Designing a minibinder against secondary thiamine-phosphate synthase enzyme

How can a small helical protein grip a surface made largely of loops and rich in acidic side chains? At this site on secondary thiamine-phosphate synthase enzyme, carboxylates, exposed backbone and a tryptophan all lie within reach, and any polar group that gives up its water needs a new partner. All structures and binding effects described here are computed predictions, not measurements.

The target sequence: MQITLETEQRLTTVDLTDRVADAVSSDIDRGLCTVFVAHTTAAVLLQEDEARLRTDLEDFFAALVPDEGHAHDQLDGNADSHLRASIIGPSVTIPVENGSLAMGTWQSVLLAEFDGPRTRTVSVTTVRDEAE

The 80-residue starting binder: NDEDEFPNAEEREAARRAALVALRAMLEYLEAVGDPSLESFIEEARELLRLAERGEFDRHVAKIVKRQVRRFEKIARRYQ

This is the structural model for those sequences.
């Protein structure tokens, strides 16, 4: 299943949890769910989607990698976006139990955008547990 | 950050009371089922109940409660 979304800021996070959860409940009762973004300048992570923490995350990602001074900027002006995405990674895998994402209470599935505004495509792939 | 605030105290209180009703009903059902595999889910629901009872309740907590109610609904179908 694919999720398509528009990001509206250069550096931002978007909560995908409910859309991923809906995809899972229609497909499997027990197994694994992988959420993957097929873009070099975006990432996927599990974290709390609380407004103040979201601000802290965005500030942290901005501070972690300088905006300028990278060799790739000679080709494209977005080397910082590639580097930020590389640190976090393009996917998470989450257990599925009772037709639901078996995440902790405060965990959300977040898309981290580092080169927006852009259209991003996120795939949700499920693998059924054999004992199901 | 205003994103997690309710527009007014009346809306917050209405949402908090709805969450209390839902969480208490969920816990009553889950405890009656007595399935040990649900222990972690029950403890998560108890945490949310304590937050709502103490008035530590904003739109973020409300969203999490709604998410947990949807998980509960899927669990309950397995025992029908």

Each round mutates the current lead, initially this starting design, and is compared with it. Mutated residues belong to the binder, and the partners they touch belong to the target.

What does D4N/E43D do? Asp4, in the binder's opening loop, hydrogen-bonds to the Ala51 backbone but lies near the like-charged Glu50, while Glu43 has no lasting partner. The variant ranks lower. Asn4 bonds to Glu50 and gives up Ala51, but that trade cannot be separated from the change at position 43.

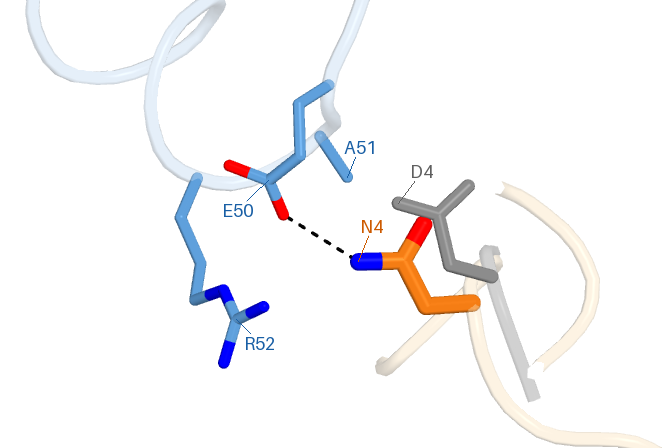
D4N beside target Glu50, Ala51 and Arg52, with the old side chain gray, the new one orange and target residues blue. In every panel, a dashed line is a polar contact in that particular model; the text goes by what most predictions agree on, which may be fewer bonds.

How does L30Y/E44Q fare? Leu30, in helix 1, is off the interface, and Glu44, in helix 2, rests against Thr105. The pair is predicted to boost binding and becomes the current lead. Gln44 keeps Thr105 and bonds to the Met103 backbone, plausibly because an amide can donate a hydrogen bond where a carboxylate cannot. The binder's Ser37 also gains a bond to Asn98, and its Glu47 one to Thr105. Tyr30 makes no steady contact but may contribute indirectly.

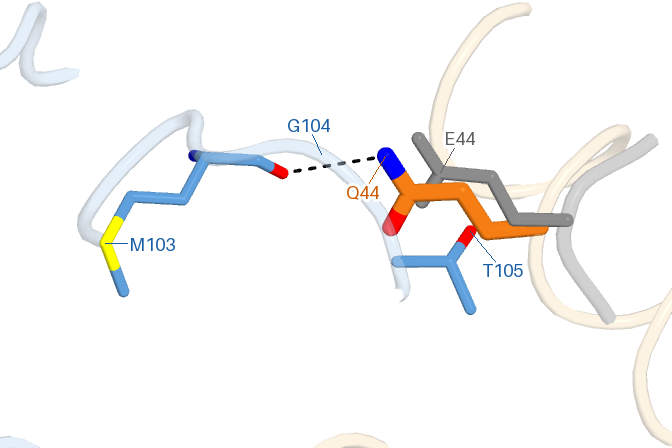
E44Q beside target Met103, Gly104 and Thr105.

Now consider L48R/V61F: Leu48 lies against Thr105 and Trp106, and Val61 grazes Trp106. What follows? Binding is predicted to be far worse, and the complex can no longer be placed reliably. A charge on this nonpolar patch, a bulky ring beside it, or both may be responsible.

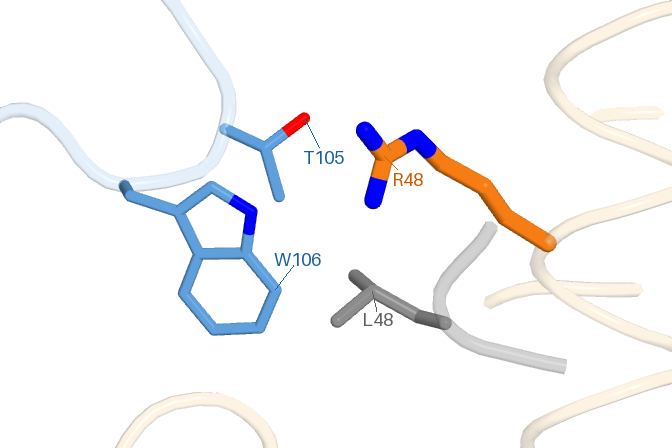
L48R near target Thr105 and Trp106, with the variant superimposed on the earlier design's pose.

What about S40N/R78E? Ser40 brushes Glu97, while Arg78, in helix 3, forms a salt bridge with Asp29, bonds to the Ser26 backbone and touches Asn98. The change is computed to be unfavorable. Asn40 finds no partner, and Glu78 sits near Asp29, probably replacing attraction with repulsion.

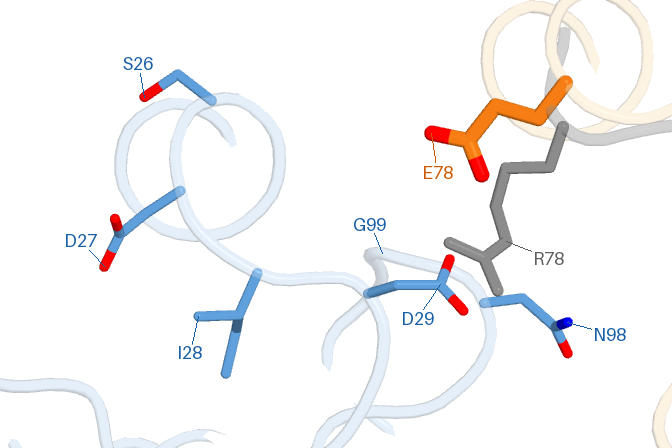
R78E beside target Ser26 to Asp29, Asn98 and Gly99.

And S37N/R78A, which alters the same arginine along with the serine bonded to Asn98? This ranks lower. Asn37 only skims Asn98, and Ala78 reaches nothing. Alanine brings no repulsion, so lost polar contacts are the likelier cost.

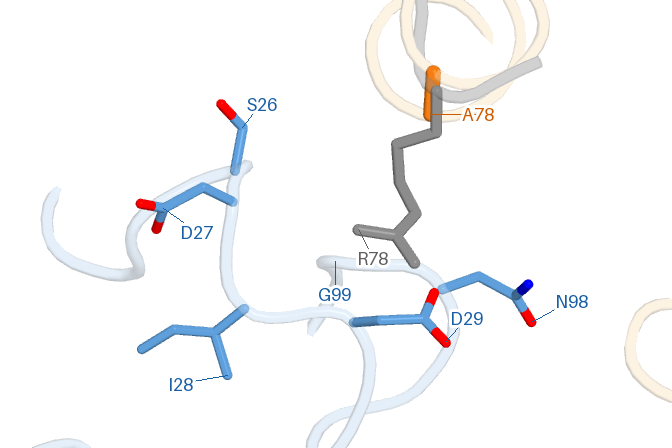
R78A beside target Ser26 to Asp29, Asn98 and Gly99.

What comes of K63R/R71L? Lys63 bridges Asp15 and Asp49, and Arg71 touches Ser100 and bonds to the Leu101 backbone. The pair is predicted to diminish binding. Arg63 holds Asp49 but not Asp15, and Leu71 hardly meets Ser100. Leucine's side chain cannot hydrogen-bond, though either mutation could account for the decline.

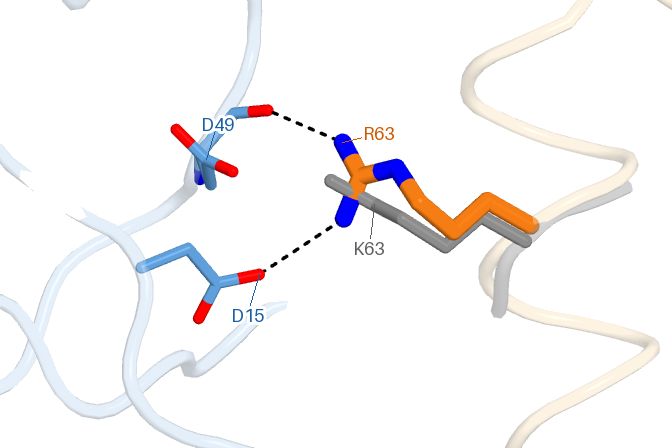
K63R beside target Asp15 and Asp49.

How does S37Y/Q44H/R71Q compare, given that the old residues bond to Asn98 and the backbones of Met103 and Leu101, respectively? It ranks far lower. Gln71 preserves the arginine's contacts, but Tyr37 makes only glancing ones, and His44 lies against Gly104 and Thr105 without the Met103 bond. Suspicion therefore falls on the two rings, which may fit these polar sites poorly.

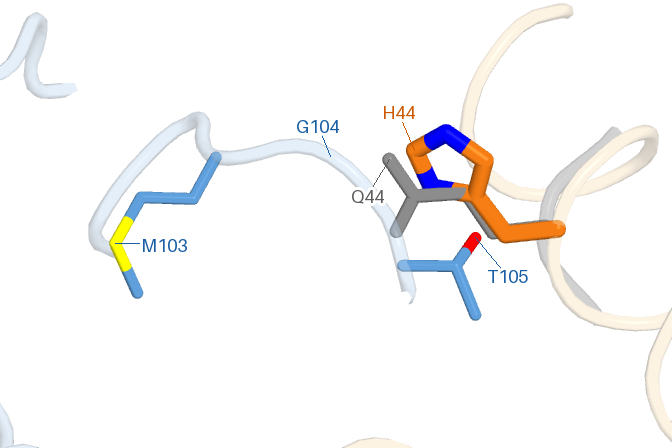
Q44H beside target Met103, Gly104 and Thr105.

What happens with N1K/R70K, where Asn1 has no stable partner in the current lead and Arg70 pairs with Asp18? Predicted binding is about the same, and the lead stays. Lys1 remains free, while Lys70 pairs with Asp22, suggesting that either neighboring aspartate can serve.

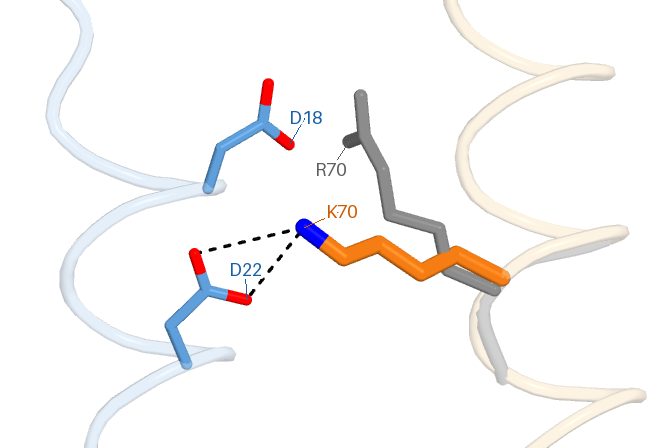
R70K beside target Asp18 and Asp22.

What is the effect of S37P/E47P? Ser37 bonds to Asn98, and Glu47 to both Thr105 and Trp106. The result is computed to be strongly unfavorable. Pro37 scarcely reaches Asn98, Pro47 loses the target, and the binder's Gln44 shifts its bond from Met103 to Thr105. Proline lacks a backbone NH and may also distort helix 2.

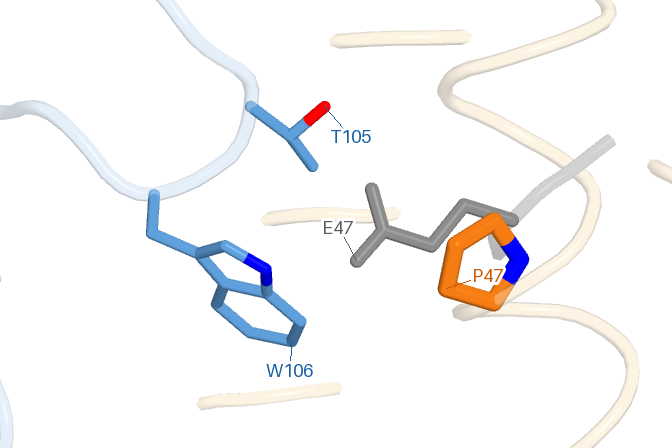
E47P beside target Thr105 and Trp106.

Where does L38F/R67K land? Leu38 lightly touches Asn98, while Arg67 bridges Asp15 and Asp18, rests on Thr17 and bonds to Ser108. The variant is predicted to bind worse. Phe38 makes fuller contact with Asn98, but Lys67 drops Asp18, and the binder's Lys63 loses Asp15. Arginine's broad guanidinium group may span this acidic cluster better than lysine's amine.

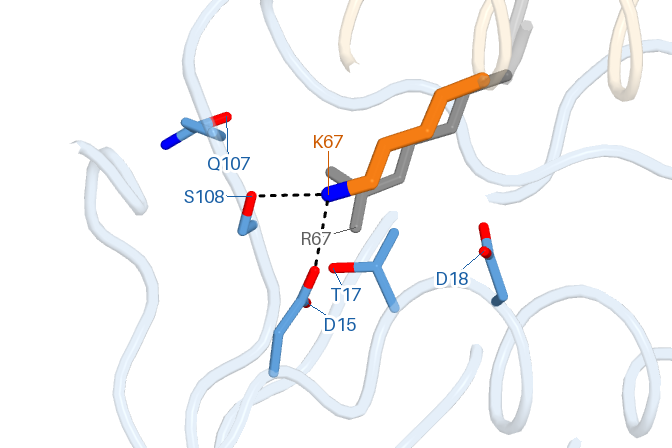
R67K beside target Asp15, Thr17, Asp18, Gln107 and Ser108.

Suppose Q44T/E47N shortens the residues that bond to the Met103 backbone and to Thr105 and Trp106. What then? The design ranks lower. Thr44 bonds to Thr105 in place of Met103, and Asn47 has no steady partner, so reach probably matters as well as polarity.

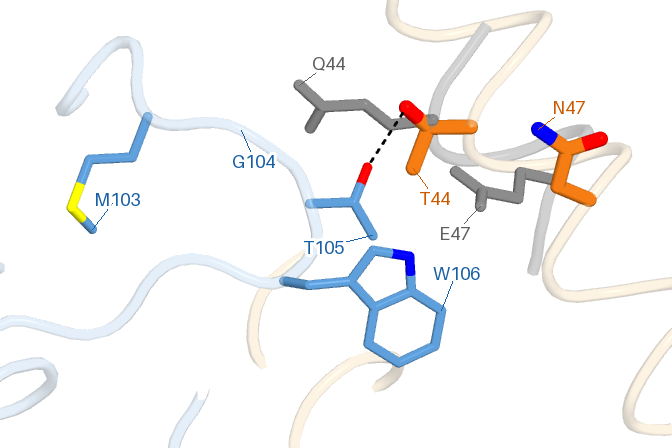
Q44T/E47N beside target Met103, Gly104, Thr105 and Trp106.

What does R70Q/Y79F do to a binder whose Arg70 pairs with Asp18 and whose Tyr79 bonds to Asn98? The ranking is essentially unchanged, and the lead is kept. Both new residues only graze those partners, so the lost interactions appear dispensable, perhaps because water readily replaces them.

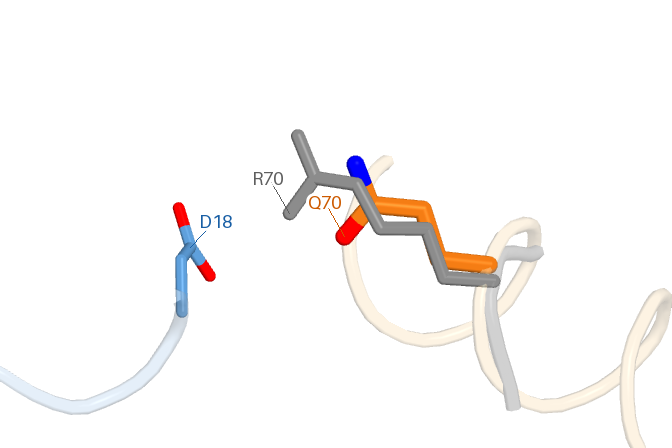
R70Q beside target Asp18.

How about L38P/Q44N, replacing the leucine that brushes Asn98 and the glutamine bonded to Met103? Predicted binding is greatly diminished. Pro38 has no partner, Asn44 bonds to Thr105 instead, and the binder's Ser37, Glu47 and Arg71 each lose a hydrogen bond. A proline-disturbed helix and a shorter amide are both plausible causes.

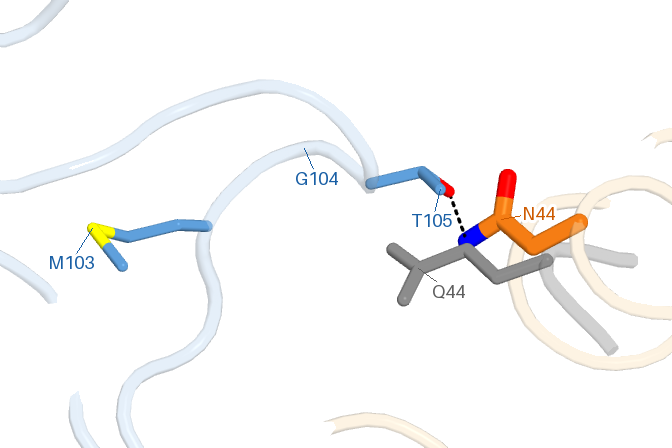
Q44N beside target Met103, Gly104 and Thr105.

What results from L38S/H60N? Leu38 skims Asn98, and His60, in helix 3, bonds to Glu48 and leans on Glu50. The pair ranks much lower. Ser38 loses contact and Asn60 keeps only faint ones. The imidazole may fill this acidic nook better than a small amide, although losing the leucine could also unsettle helix 2.

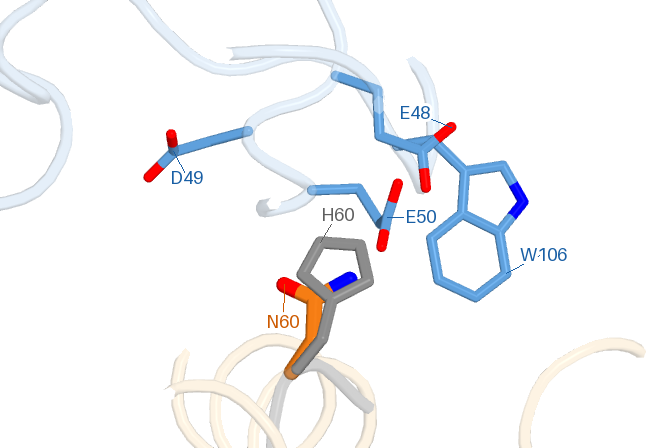
H60N beside target Glu48, Asp49, Glu50 and Trp106.

How does L27I/I64V/R78H fare? Leu27 is off the interface, Ile64 lies against Thr105 and Trp106, and Arg78 engages Ser26, Asp29 and Asn98. The combination is computed to be favorable and becomes the current lead. Ile27 stays clear of the target, Val64 keeps both partners, and His78 retains the arginine's, with a hydrogen bond replacing the Asp29 salt bridge. The binder's Phe41 gains Ala102 and its Gln44 gains Gly104, hinting at a closer fit that no single mutation can claim.

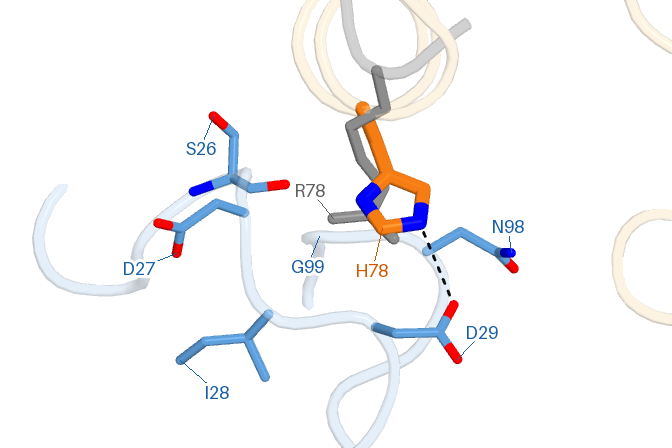
R78H beside target Ser26 to Asp29, Asn98 and Gly99.

What does D4N/R77K do here, with Asp4 bonded to the Ala51 backbone near Glu50, and Arg77 just brushing Ser26? It is predicted to bind better and takes over as the current lead. Asn4 bonds to Glu50, removing a like-charge encounter, and Lys77 settles against Ser26. Since D4N made the same bond in the lower-ranked first round, the accompanying mutation or the changed background presumably decides the outcome.

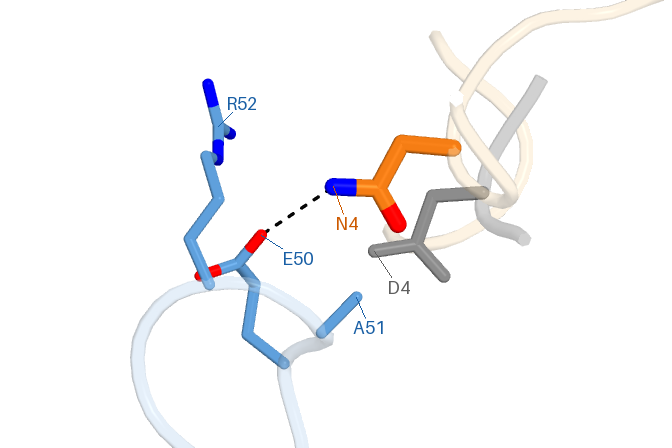
D4N beside target Glu50, Ala51 and Arg52.

What about K63R/I75F/K77A? Lys63 now holds Asp49 by salt bridge and backbone bond, though near the like-charged Arg54, while Ile75 touches Asn98 and Lys77 touches Ser26. This variant ranks far lower. Arg63 and Ala77 lose the target, and Phe75 stays on Asn98 while the binder's Phe41 and His78 leave it. The larger ring may crowd its neighbors, adding to the lost contacts.

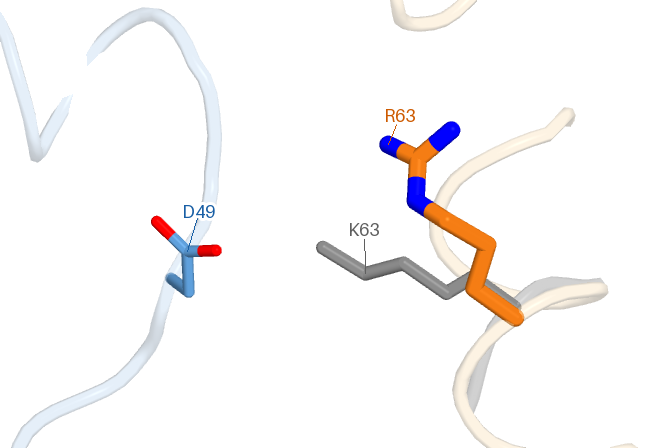
K63R near target Asp49.

The best design overall carries D4N/L27I/L30Y/E44Q/I64V/R77K/R78H. It ranks far higher than the start, and its interface is predicted with confidence.

Its sequence: NDENEFPNAEEREAARRAALVALRAMIEYYEAVGDPSLESFIEQARELLRLAERGEFDRHVAKVVKRQVRRFEKIAKHYQ

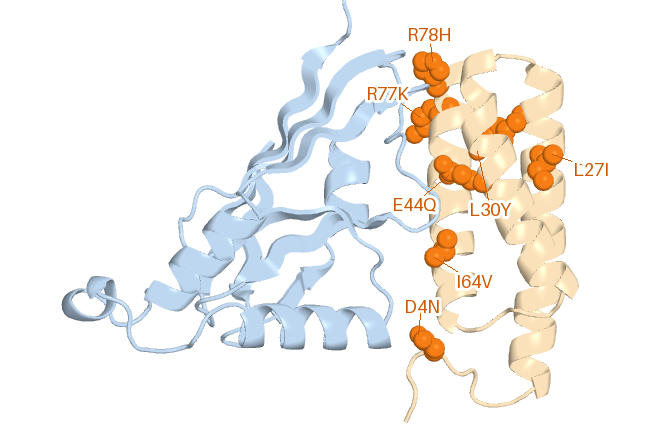
The final complex, with the target pale blue, the binder pale orange and side chains that differ from the start as orange spheres.

So what does this target want? Because mutations came in groups, each preference is an inference. The predictions favor aliphatic binder residues at 48, 51 and 64 against the target's Trp106, flanked by side chains long enough to hydrogen-bond along that loop: Gln44 to the Met103 backbone and Glu47 to Thr105 and Trp106. The target's acidic stretch is best met by His60 at Glu48, Lys63 at Asp49 and Arg67 across Asp15 and Asp18. Around the target's Asn98 loop, the predictions favor a small polar Ser37, a nonpolar Leu38, a backbone-bonding residue such as Arg71, and a hydrogen-bond donor such as His78 facing Asp29. Binder positions 1, 70 and 79 look tolerant.

The predictions argue against prolines in helix 2, shorter side chains at 44, 47 and 60, an acid or alanine at 78, and added charge or bulk beside the target's Trp106. Even swapping lysine and arginine at 63 or 67 calls for caution, since keeping the charge does not guarantee keeping its partners.